# Editing a minibinder against SepF

The target is the cell division protein SepF from Nanoarchaeota.

Target sequence: MVSLPFFKKKEEKIGNYIEVVPVEKTEESKILIRVFVLKDSSDVKAIVDTLREGNTIVFIDIREFKKTKDIVELKRVINRIKSVVNAINGDIAGVGGDWIIATPSFVRIWRVKETPEVSLEEK

Starting binder sequence: SIELSEEELKYYGAKGMKLILKALNNGGKMKPLTEKERKEIIKELKEIASIFDKSYQKNAILIFPGVGLPPPLSTFIDMLKVIIELLENN

Folding the sequences together gives this model.
Amino acid sequence: MVSLPFFKKKEEKIGNYIEVVPVEKTEESKILIRVFVLKDSSDVKAIVDTLREGNTIVFIDIREFKKTKDIVELKRVINRIKSVVNAINGDIAGVGGDWIIATPSFVRIWRVKETPEVSLEEK
Amino acid sequence: SIELSEEELKYYGAKGMKLILKALNNGGKMKPLTEKERKEIIKELKEIASIFDKSYQKNAILIFPGVGLPPPLSTFIDMLKVIIELLENN
Repeated sequence: MVSLPFFKKKEEKIGNYIEVVPVEKTEESKILIRVFVLKDSSDVKAIVDTLREGNTIVFIDIREFKKTKDIVELKRVINRIKSVVNAINGDIAGVGGDWIIATPSFVRIWRVKETPEVSLEEK
Repeated sequence: SIELSEEELKYYGAKGMKLILKALNNGGKMKPLTEKERKEIIKELKEIASIFDKSYQKNAILIFPGVGLPPPLSTFIDMLKVIIELLENN
């Protein structure tokens, strides 16, 4: 019988906890995913600190920031995150206008589109 | 709206997380998805998102042992939809 102290480490006041058991046996793989809600520029530190660890895929919900801040502030925040992503040789993409995904170096975000210059040679 | 059993929440949560990680090529090495794999992942994610969208249990917290992702169901649905959009947006 395996004790699972991990889900007891959450400090948030949450009523319902449902443990999702992996389909395969729990192995030694460490896959970290975190979701951040970006409300203001002070949230960027935790995001970039997490990215600097180099082992975490980060989903960033920017809806609250967009409701309360202007486009200049948003671009500044995105550039701070981009700078750290570039420094760790990760990847970053906006998805749907409301989300940003940022990744460590061992993950690339899907971009299936081919290079545009190919179409010029098809005349 | 519907109520999902704990078993259904576990099943679809685990399946959804597996598909998210597969789409992000997180299995230790970046590996391009084939067109068939991409379409299949999109289909399965849409099915899961649709099932969860019908549920009133949006505040239930999904805890994935070994993966640090303790979102409420509503946030997990958003993550599924984000990945669907990523894969469809070529």

All structures and binding outcomes here are computed predictions, and none has been measured in the laboratory.

## Trial 1: Leu24Met

Leu24Met, in the binder's first helix, is predicted to weaken binding. Leucine rests against target Ile57 and Phe59, whereas methionine keeps Ile57 but trades Phe59 for target Val107. Both side chains are hydrophobic, so the branched shape of leucine may simply fit this patch better. The starting design remains the running best.

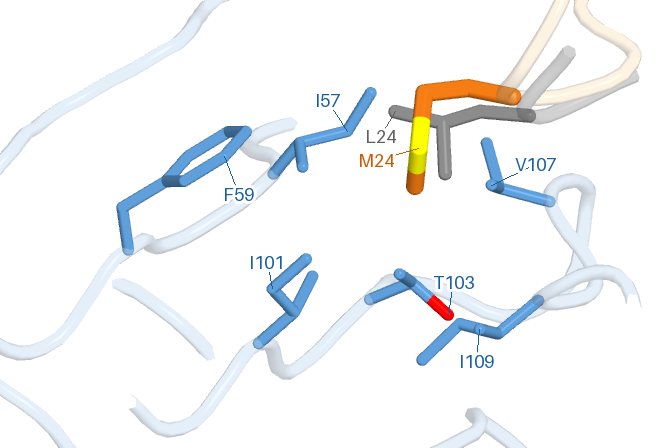
Leu24Met is shown near target Ile57, Phe59 and Val107, with the old side chain gray, the new one orange and target residues blue. Only one of the repeated predictions is pictured each time, with dashes for its possible hydrogen bonds; the text goes by what most predictions agree on, which may be fewer bonds.

## Trial 2: Pro71Val

Pro71Val, in the binder's second strand, is predicted to strengthen binding. Proline has no stable partner on the target, but valine meets target Val35. Binder Val67 also gains backbone hydrogen bonding and packing with target Ile33, and binder Leu62 reaches target Ile18. Proline lacks an amide hydrogen and often disrupts strands, while valine favors them, so the edit may help this whole segment settle against the target. Val71 is carried forward in the new running best.

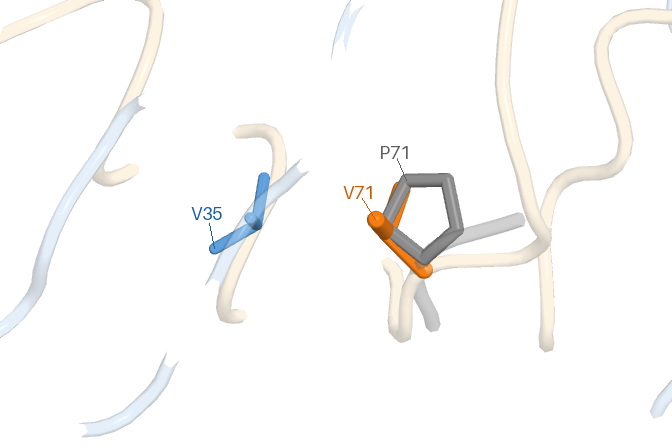
Pro71Val is shown beside target Val35.

## Trial 3: Asp53Glu

With Asp53Glu, in the second helix, predicted binding is about the same. The edit lengthens the side chain and preserves its negative charge, at a position where neither residue consistently meets the target. The running best keeps Asp53.

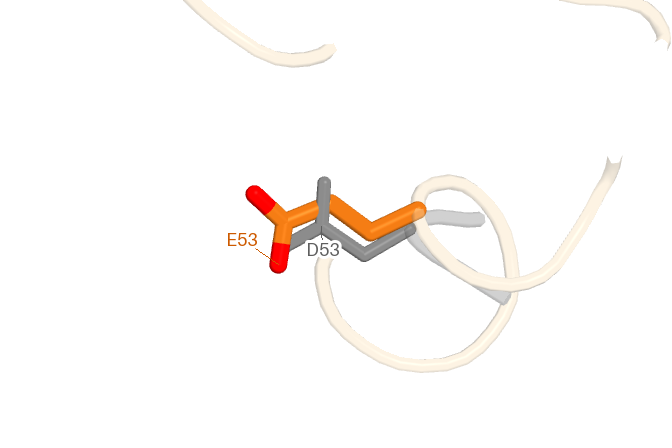
Asp53Glu is shown with no target residue near enough to draw.

## Trial 4: Ile61Phe

Ile61Phe, in the first strand, is predicted to weaken binding and is dropped. Both residues lie against target Tyr17 and hydrogen bond through the backbone to target Asn16 and Ile18. Binder Arg38 even gains contact with target Trp110, and binder Pro70 with target Tyr17, so the contacts do not explain the result. One possibility is that isoleucine, which branches at its beta carbon, supports this strand better than a bulky ring does.

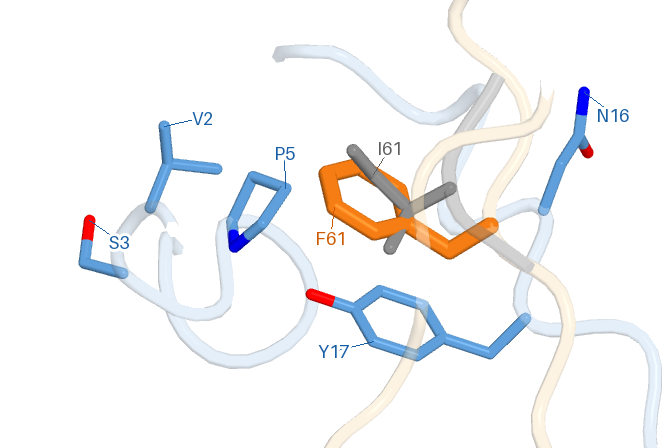
Ile61Phe is shown with target residues including Asn16 and Tyr17.

## Trial 5: Ile83Val and Leu87Val

Together, Ile83Val and Leu87Val in the third helix are predicted to weaken binding. Binder position 83 still touches target Phe59, while the new Val87 meets target Trp110, as do binder Leu33 and Arg38. Shorter side chains might fill the available space less well, but the contacts offer no clear cause and the two effects cannot be separated. Neither edit is kept.

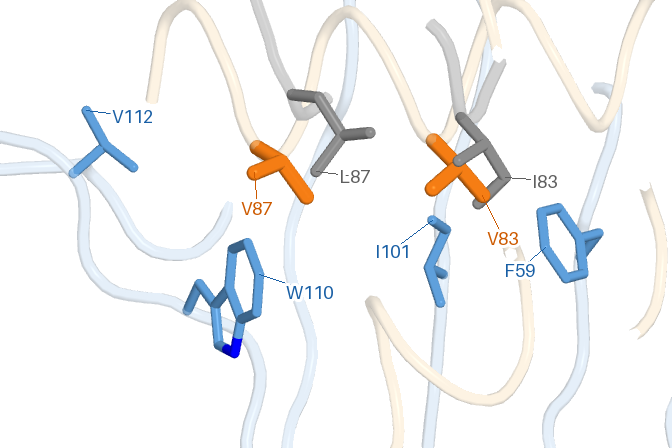
Ile83Val and Leu87Val are shown with target Phe59, Ile101, Trp110 and Val112.

## Trial 6: Lys29Leu and Val82Met

Lys29Leu, in a loop, and Val82Met, in the third helix, are predicted to weaken binding greatly. The binder can no longer be placed reliably on the target, so its new contacts are unknown. In the running best, Lys29 has no regular target partner, while Val82 nestles among target Phe59, Val95, Trp99 and Ile101. A longer methionine could crowd that pocket, though the loop edit may also matter. Both are discarded.

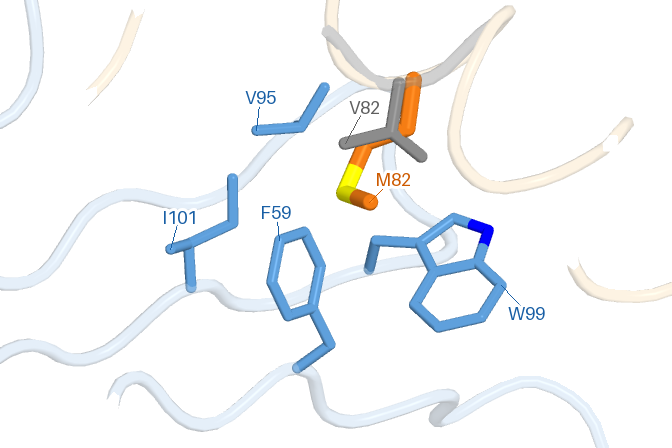
Val82Met is shown among target Phe59, Val95, Trp99 and Ile101.

## Trial 7: Gly28Tyr and Glu85Tyr

Combining Gly28Tyr in a loop with Glu85Tyr in the third helix is predicted to weaken binding sharply. Binder Tyr28 makes new contacts with target Glu28 and Phe106. Binder Tyr85 lies against target Val95 and Gly96 but lacks the glutamate's hydrogen bond to the Gly96 backbone. Losing that bond, or the backbone freedom of glycine, may outweigh the added aromatic contact. The running best is unchanged.

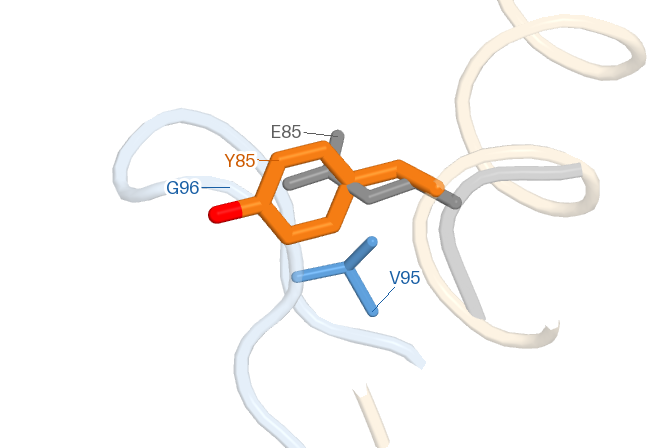
Glu85Tyr is shown beside target Val95 and Gly96.

## Trial 8: Ile20Gln and Gly28Lys

Ile20Gln in the first helix and Gly28Lys in the following loop are predicted to weaken binding substantially, and neither is kept. Binder Ile20 only grazes target Ile33 and Phe59, and glutamine grazes Phe59 alone. The new lysine reaches target Phe106, while binder Leu69 loses target Arg34. A polar residue at position 20 could disturb the binder's own hydrophobic packing, or the loop may depend on glycine.

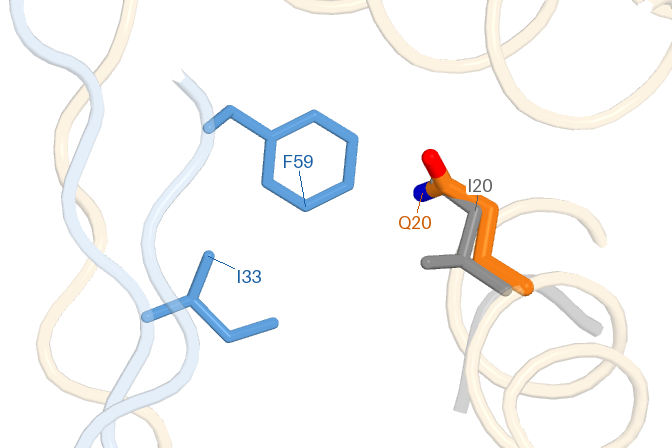
Ile20Gln is shown near target Ile33 and Phe59.

## Trial 9: Ile61Ser

The first-strand edit Ile61Ser is predicted to weaken binding. Serine preserves the backbone pairing with target Asn16 and Ile18 and the contact with target Tyr17. Farther away, changes are mixed: binder Leu21 loses target Ile33, for example, and target Trp110 exchanges binder Pro32 for Arg38 and Leu87. Since both a large aromatic and a small polar residue fall short, the size and strand preference of isoleucine may suit this site. Ile61 stays.

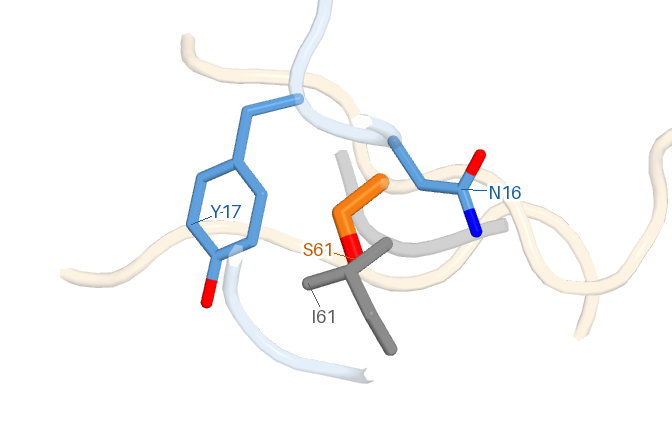
Ile61Ser is shown beside target Asn16 and Tyr17.

## Trial 10: Ile20Tyr and Lys29Arg

Ile20Tyr in the first helix, paired with Lys29Arg in the loop, is predicted to weaken binding severely. The modelled complex is too uncertain for its contacts to be read. Beforehand, binder Ile20 only brushes target Ile33 and Phe59, and Lys29 has no lasting contact. Tyrosine is the larger chemical change and might disrupt the binder's fold, but neither edit is tested alone. The running best stands.

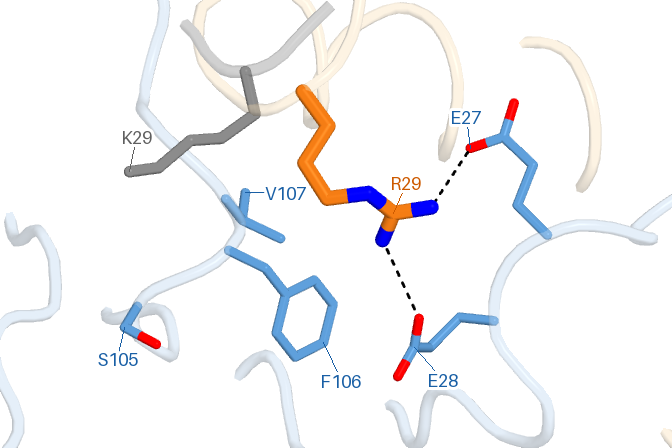
Lys29Arg is shown near target Glu27, Glu28 and Phe106.

## Trial 11: Asn25Arg and Ile83Tyr

Asn25Arg in the first helix and Ile83Tyr in the third are predicted to weaken binding greatly. Both replace interface residues: Asn25 touches target Ile31, and Ile83 touches target Phe59. No dependable arrangement of the complex emerges afterward, so crowding by either larger side chain is only a possible explanation. Both edits are dropped.

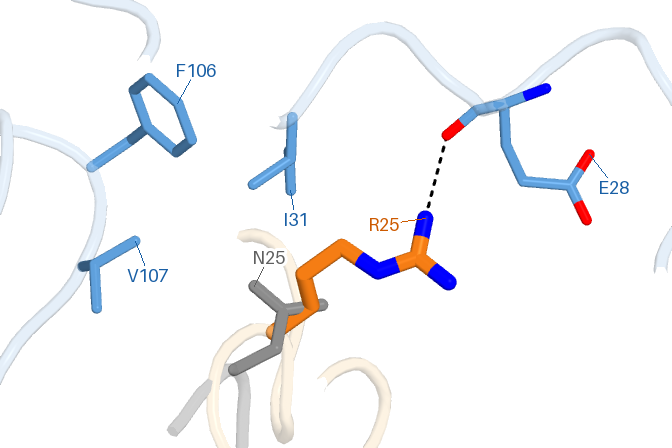
Asn25Arg is shown with target Glu28, Ile31, Phe106 and Val107.

## Trial 12: Leu87Tyr

Leu87Tyr, near the end of the third helix, is predicted to weaken binding. Leucine has no persistent target contact in the running best, and tyrosine only skims target Trp110. Binder Pro32 loses that tryptophan and binder Leu62 loses target Ile18, although binder Arg38 and Phe64 gain target Trp110 and Val21, respectively. The ring appears to rearrange the interface while adding little itself, and Leu87 is retained.

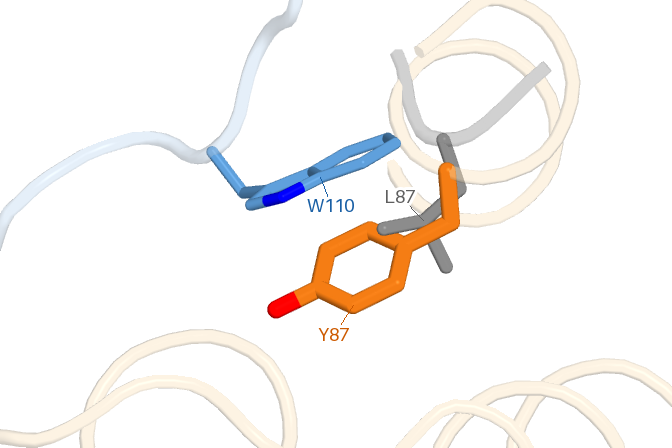
Leu87Tyr is shown beside target Trp110.

## Trial 13: Tyr56Pro and Gly66Lys

The loop edits Tyr56Pro and Gly66Lys are together predicted to strengthen binding. Binder Gly66 makes only glancing contact with target Lys30, Ile31 and Leu32, whereas lysine lies against target Glu27. Its positive charge plausibly suits this acidic target loop, although no salt bridge is seen. Binder position 56 has no stable target contact before or after, but proline could stiffen its loop. Either edit may be responsible, and both join Val71 in the new running best.

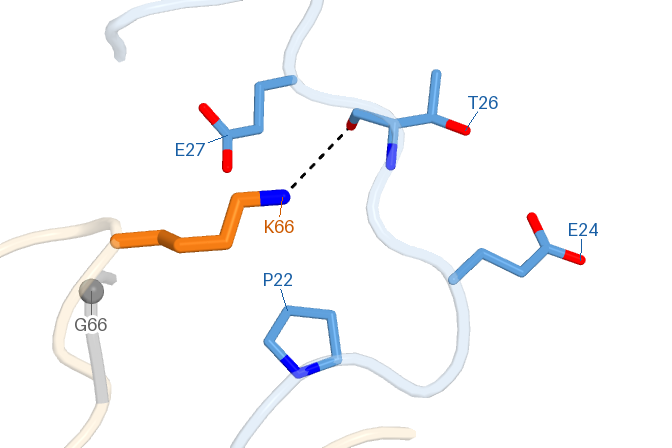
Gly66Lys is shown with target Pro22, Glu24, Thr26 and Glu27.

## Trial 14: Gly68Arg

Gly68Arg, in the second strand, is predicted to weaken binding sharply and is discarded. Glycine lightly touches target Leu32 and Ile33, while arginine finds no steady partner and the binder shifts on the target. New contacts form around target Tyr17 and Ile18, but binder Lys18 loses its salt bridge to target Glu24, and binder Ile61 loses its backbone bond to target Asn16. The original arrangement probably leaves no room for so large a side chain.

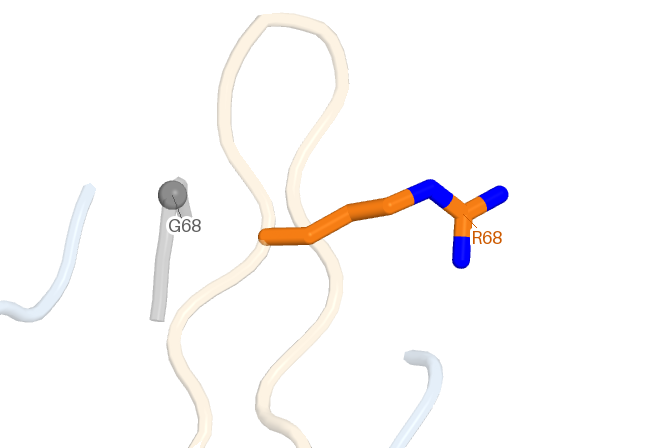
Gly68Arg is shown with the old binder laid onto the new pose and no target residue near enough to draw.

## Trial 15: Val82Phe and Glu88Phe

Val82Phe and Glu88Phe, both in the third helix, are predicted to weaken binding greatly. Binder Phe82 meets the same target residues as valine did: Phe59, Val95, Trp99 and Ile101. Binder position 88 has no regular target contact in either form, and binder Asn90 loses target Arg111. The ring at position 82 may overfill the pocket, though removing the charge at position 88 could also contribute. The running best keeps neither edit.

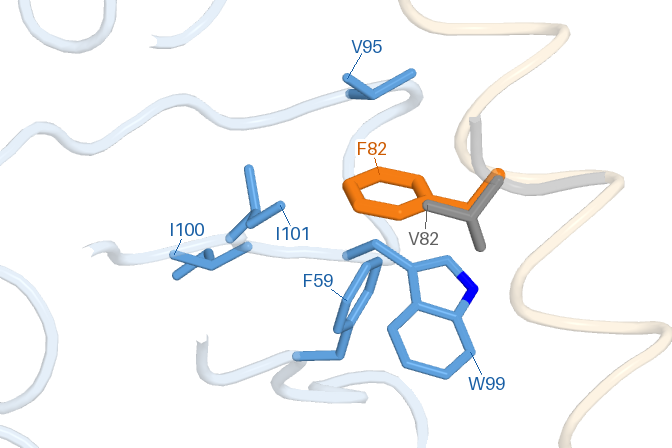
Val82Phe is shown among target Phe59, Val95, Trp99 and Ile101, with the old binder laid onto the new pose.

## Trial 16: Ile61Ala and Thr75Ser

Ile61Ala in the first strand, combined with Thr75Ser in the third helix, is predicted to weaken binding substantially. Alanine keeps the backbone pairing and target Tyr17 but loses target Gly15, while serine gives up threonine's contact with target Val35. Binder Val67 also loses its backbone bond to target Ile33, and binder Asp78 comes close to the like-charged target Asp61. Trimming both side chains seems to loosen the interface well beyond the edited sites. Neither edit is carried forward.

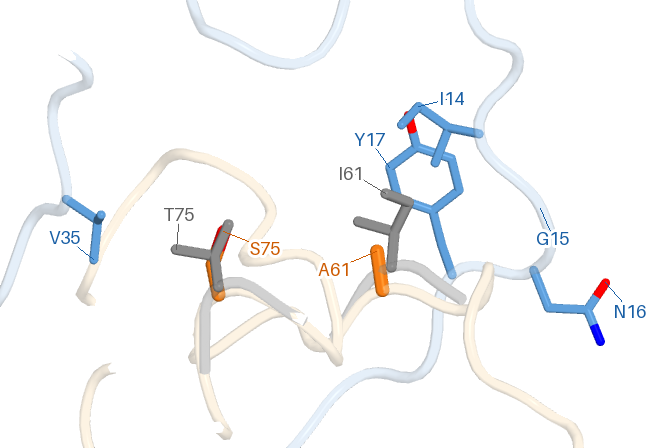
Ile61Ala and Thr75Ser are shown with target residues including Gly15, Tyr17 and Val35.

## Trial 17: Leu21Gln and Asp78Met

Leu21Gln in the first helix and Asp78Met in the third are predicted to weaken binding severely. Leucine sits at the edge of target Ile31, Ile33 and Ile57, and glutamine puts a polar side chain against Ile33. Methionine stays against target Trp99 but cannot form the aspartate's salt bridge to target Arg63. The polar mismatch, the lost charge pair or both could explain the outcome. The running best is unchanged.

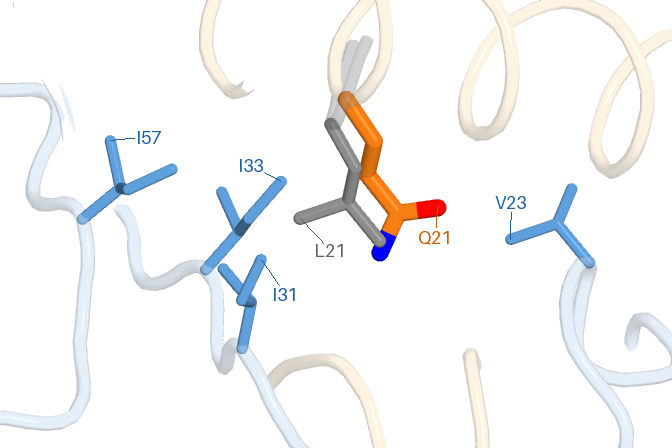
Leu21Gln is shown with target Val23, Ile31, Ile33 and Ile57.

## Trial 18: Ala60Leu

Ala60Leu, in the loop just before the first strand, leaves predicted binding essentially unchanged. Alanine only brushes target Asn16 and Ile18, while leucine contacts both and target Tyr17 as well. Fuller contact brings no clear benefit here, and the running best keeps Ala60.

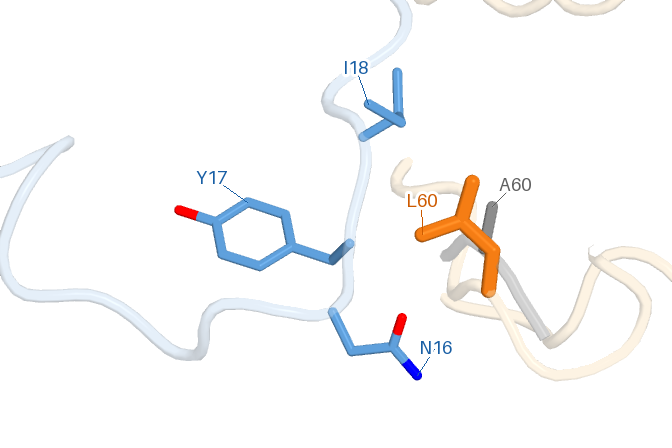
Ala60Leu is shown beside target Asn16, Tyr17 and Ile18.

## Trial 19: Ile61Val and Glu88Trp

Ile61Val in the first strand and Glu88Trp in the third helix are predicted to weaken binding. Valine keeps the backbone pairing and target Tyr17 but no longer reaches target Gly15. Tryptophan, like the glutamate before it, finds no lasting partner. Binder Lys18 loses its salt bridge to target Glu24, and binder Asn90 loses target Arg111. Beta branching alone may not be enough at position 61, but the second edit leaves this uncertain. Both are dropped.

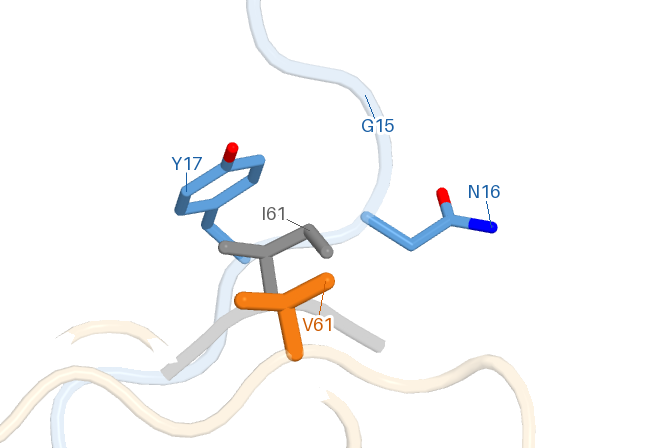
Ile61Val is shown beside target Gly15, Asn16 and Tyr17.

## The final design

The overall best design comes from trial 13 and carries Tyr56Pro, Gly66Lys and Pro71Val. It is predicted to bind far more strongly than the starting design, and its interface is modelled with confidence.

Final binder sequence: SIELSEEELKYYGAKGMKLILKALNNGGKMKPLTEKERKEIIKELKEIASIFDKSPQKNAILIFPKVGLPVPLSTFIDMLKVIIELLENN

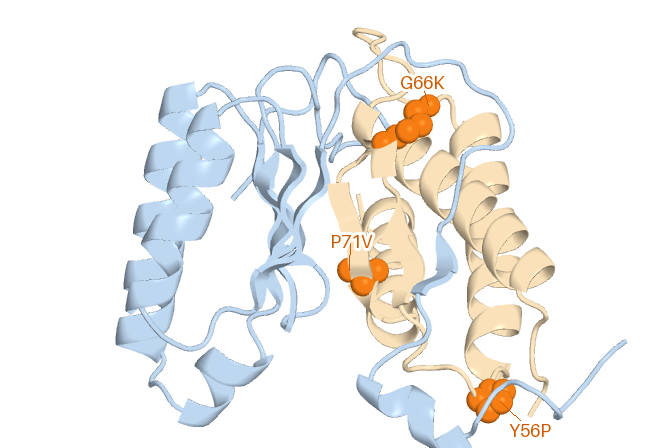
The final complex is shown with the target pale blue, the binder pale orange and the side chains that differ from the start as orange spheres.

## What SepF wants from a binder

The predictions favor backbone pairing supported by well-sized hydrophobic side chains. Binder Ile61 and Ile63 pair with the target stretch from Asn16 to Val20, and binder Val67 pairs with target Ile33. Isoleucine is preferred to phenylalanine or serine at binder position 61, even though all preserve the pairing. In the second strand, the predictions favor glycine over arginine at position 68, and valine over proline at position 71, facing target Val35.

They also favor aliphatic side chains over the hydrophobic surface around target Phe59. Binder Leu24, Met79, Val82 and Ile83 all meet that ring, and binder Leu86 covers target Val95 and Ile109. Leucine is preferred to methionine at position 24. Valine at 82, isoleucine at 83 and threonine at 75 look worth keeping, though that evidence comes only from paired edits.

Around this core, the favored design matches charges: binder Asp78 with target Arg63, binder Lys18 with target Glu24, and binder Lys66 beside target Glu27. None of their contributions is isolated. With the same caution about paired edits, the predictions argue against enlarging binder position 82, placing polar residues at 20 or 21, and replacing binder Gly28. Throughout, a side chain that fits its site appears to matter more than one that simply touches more of the target.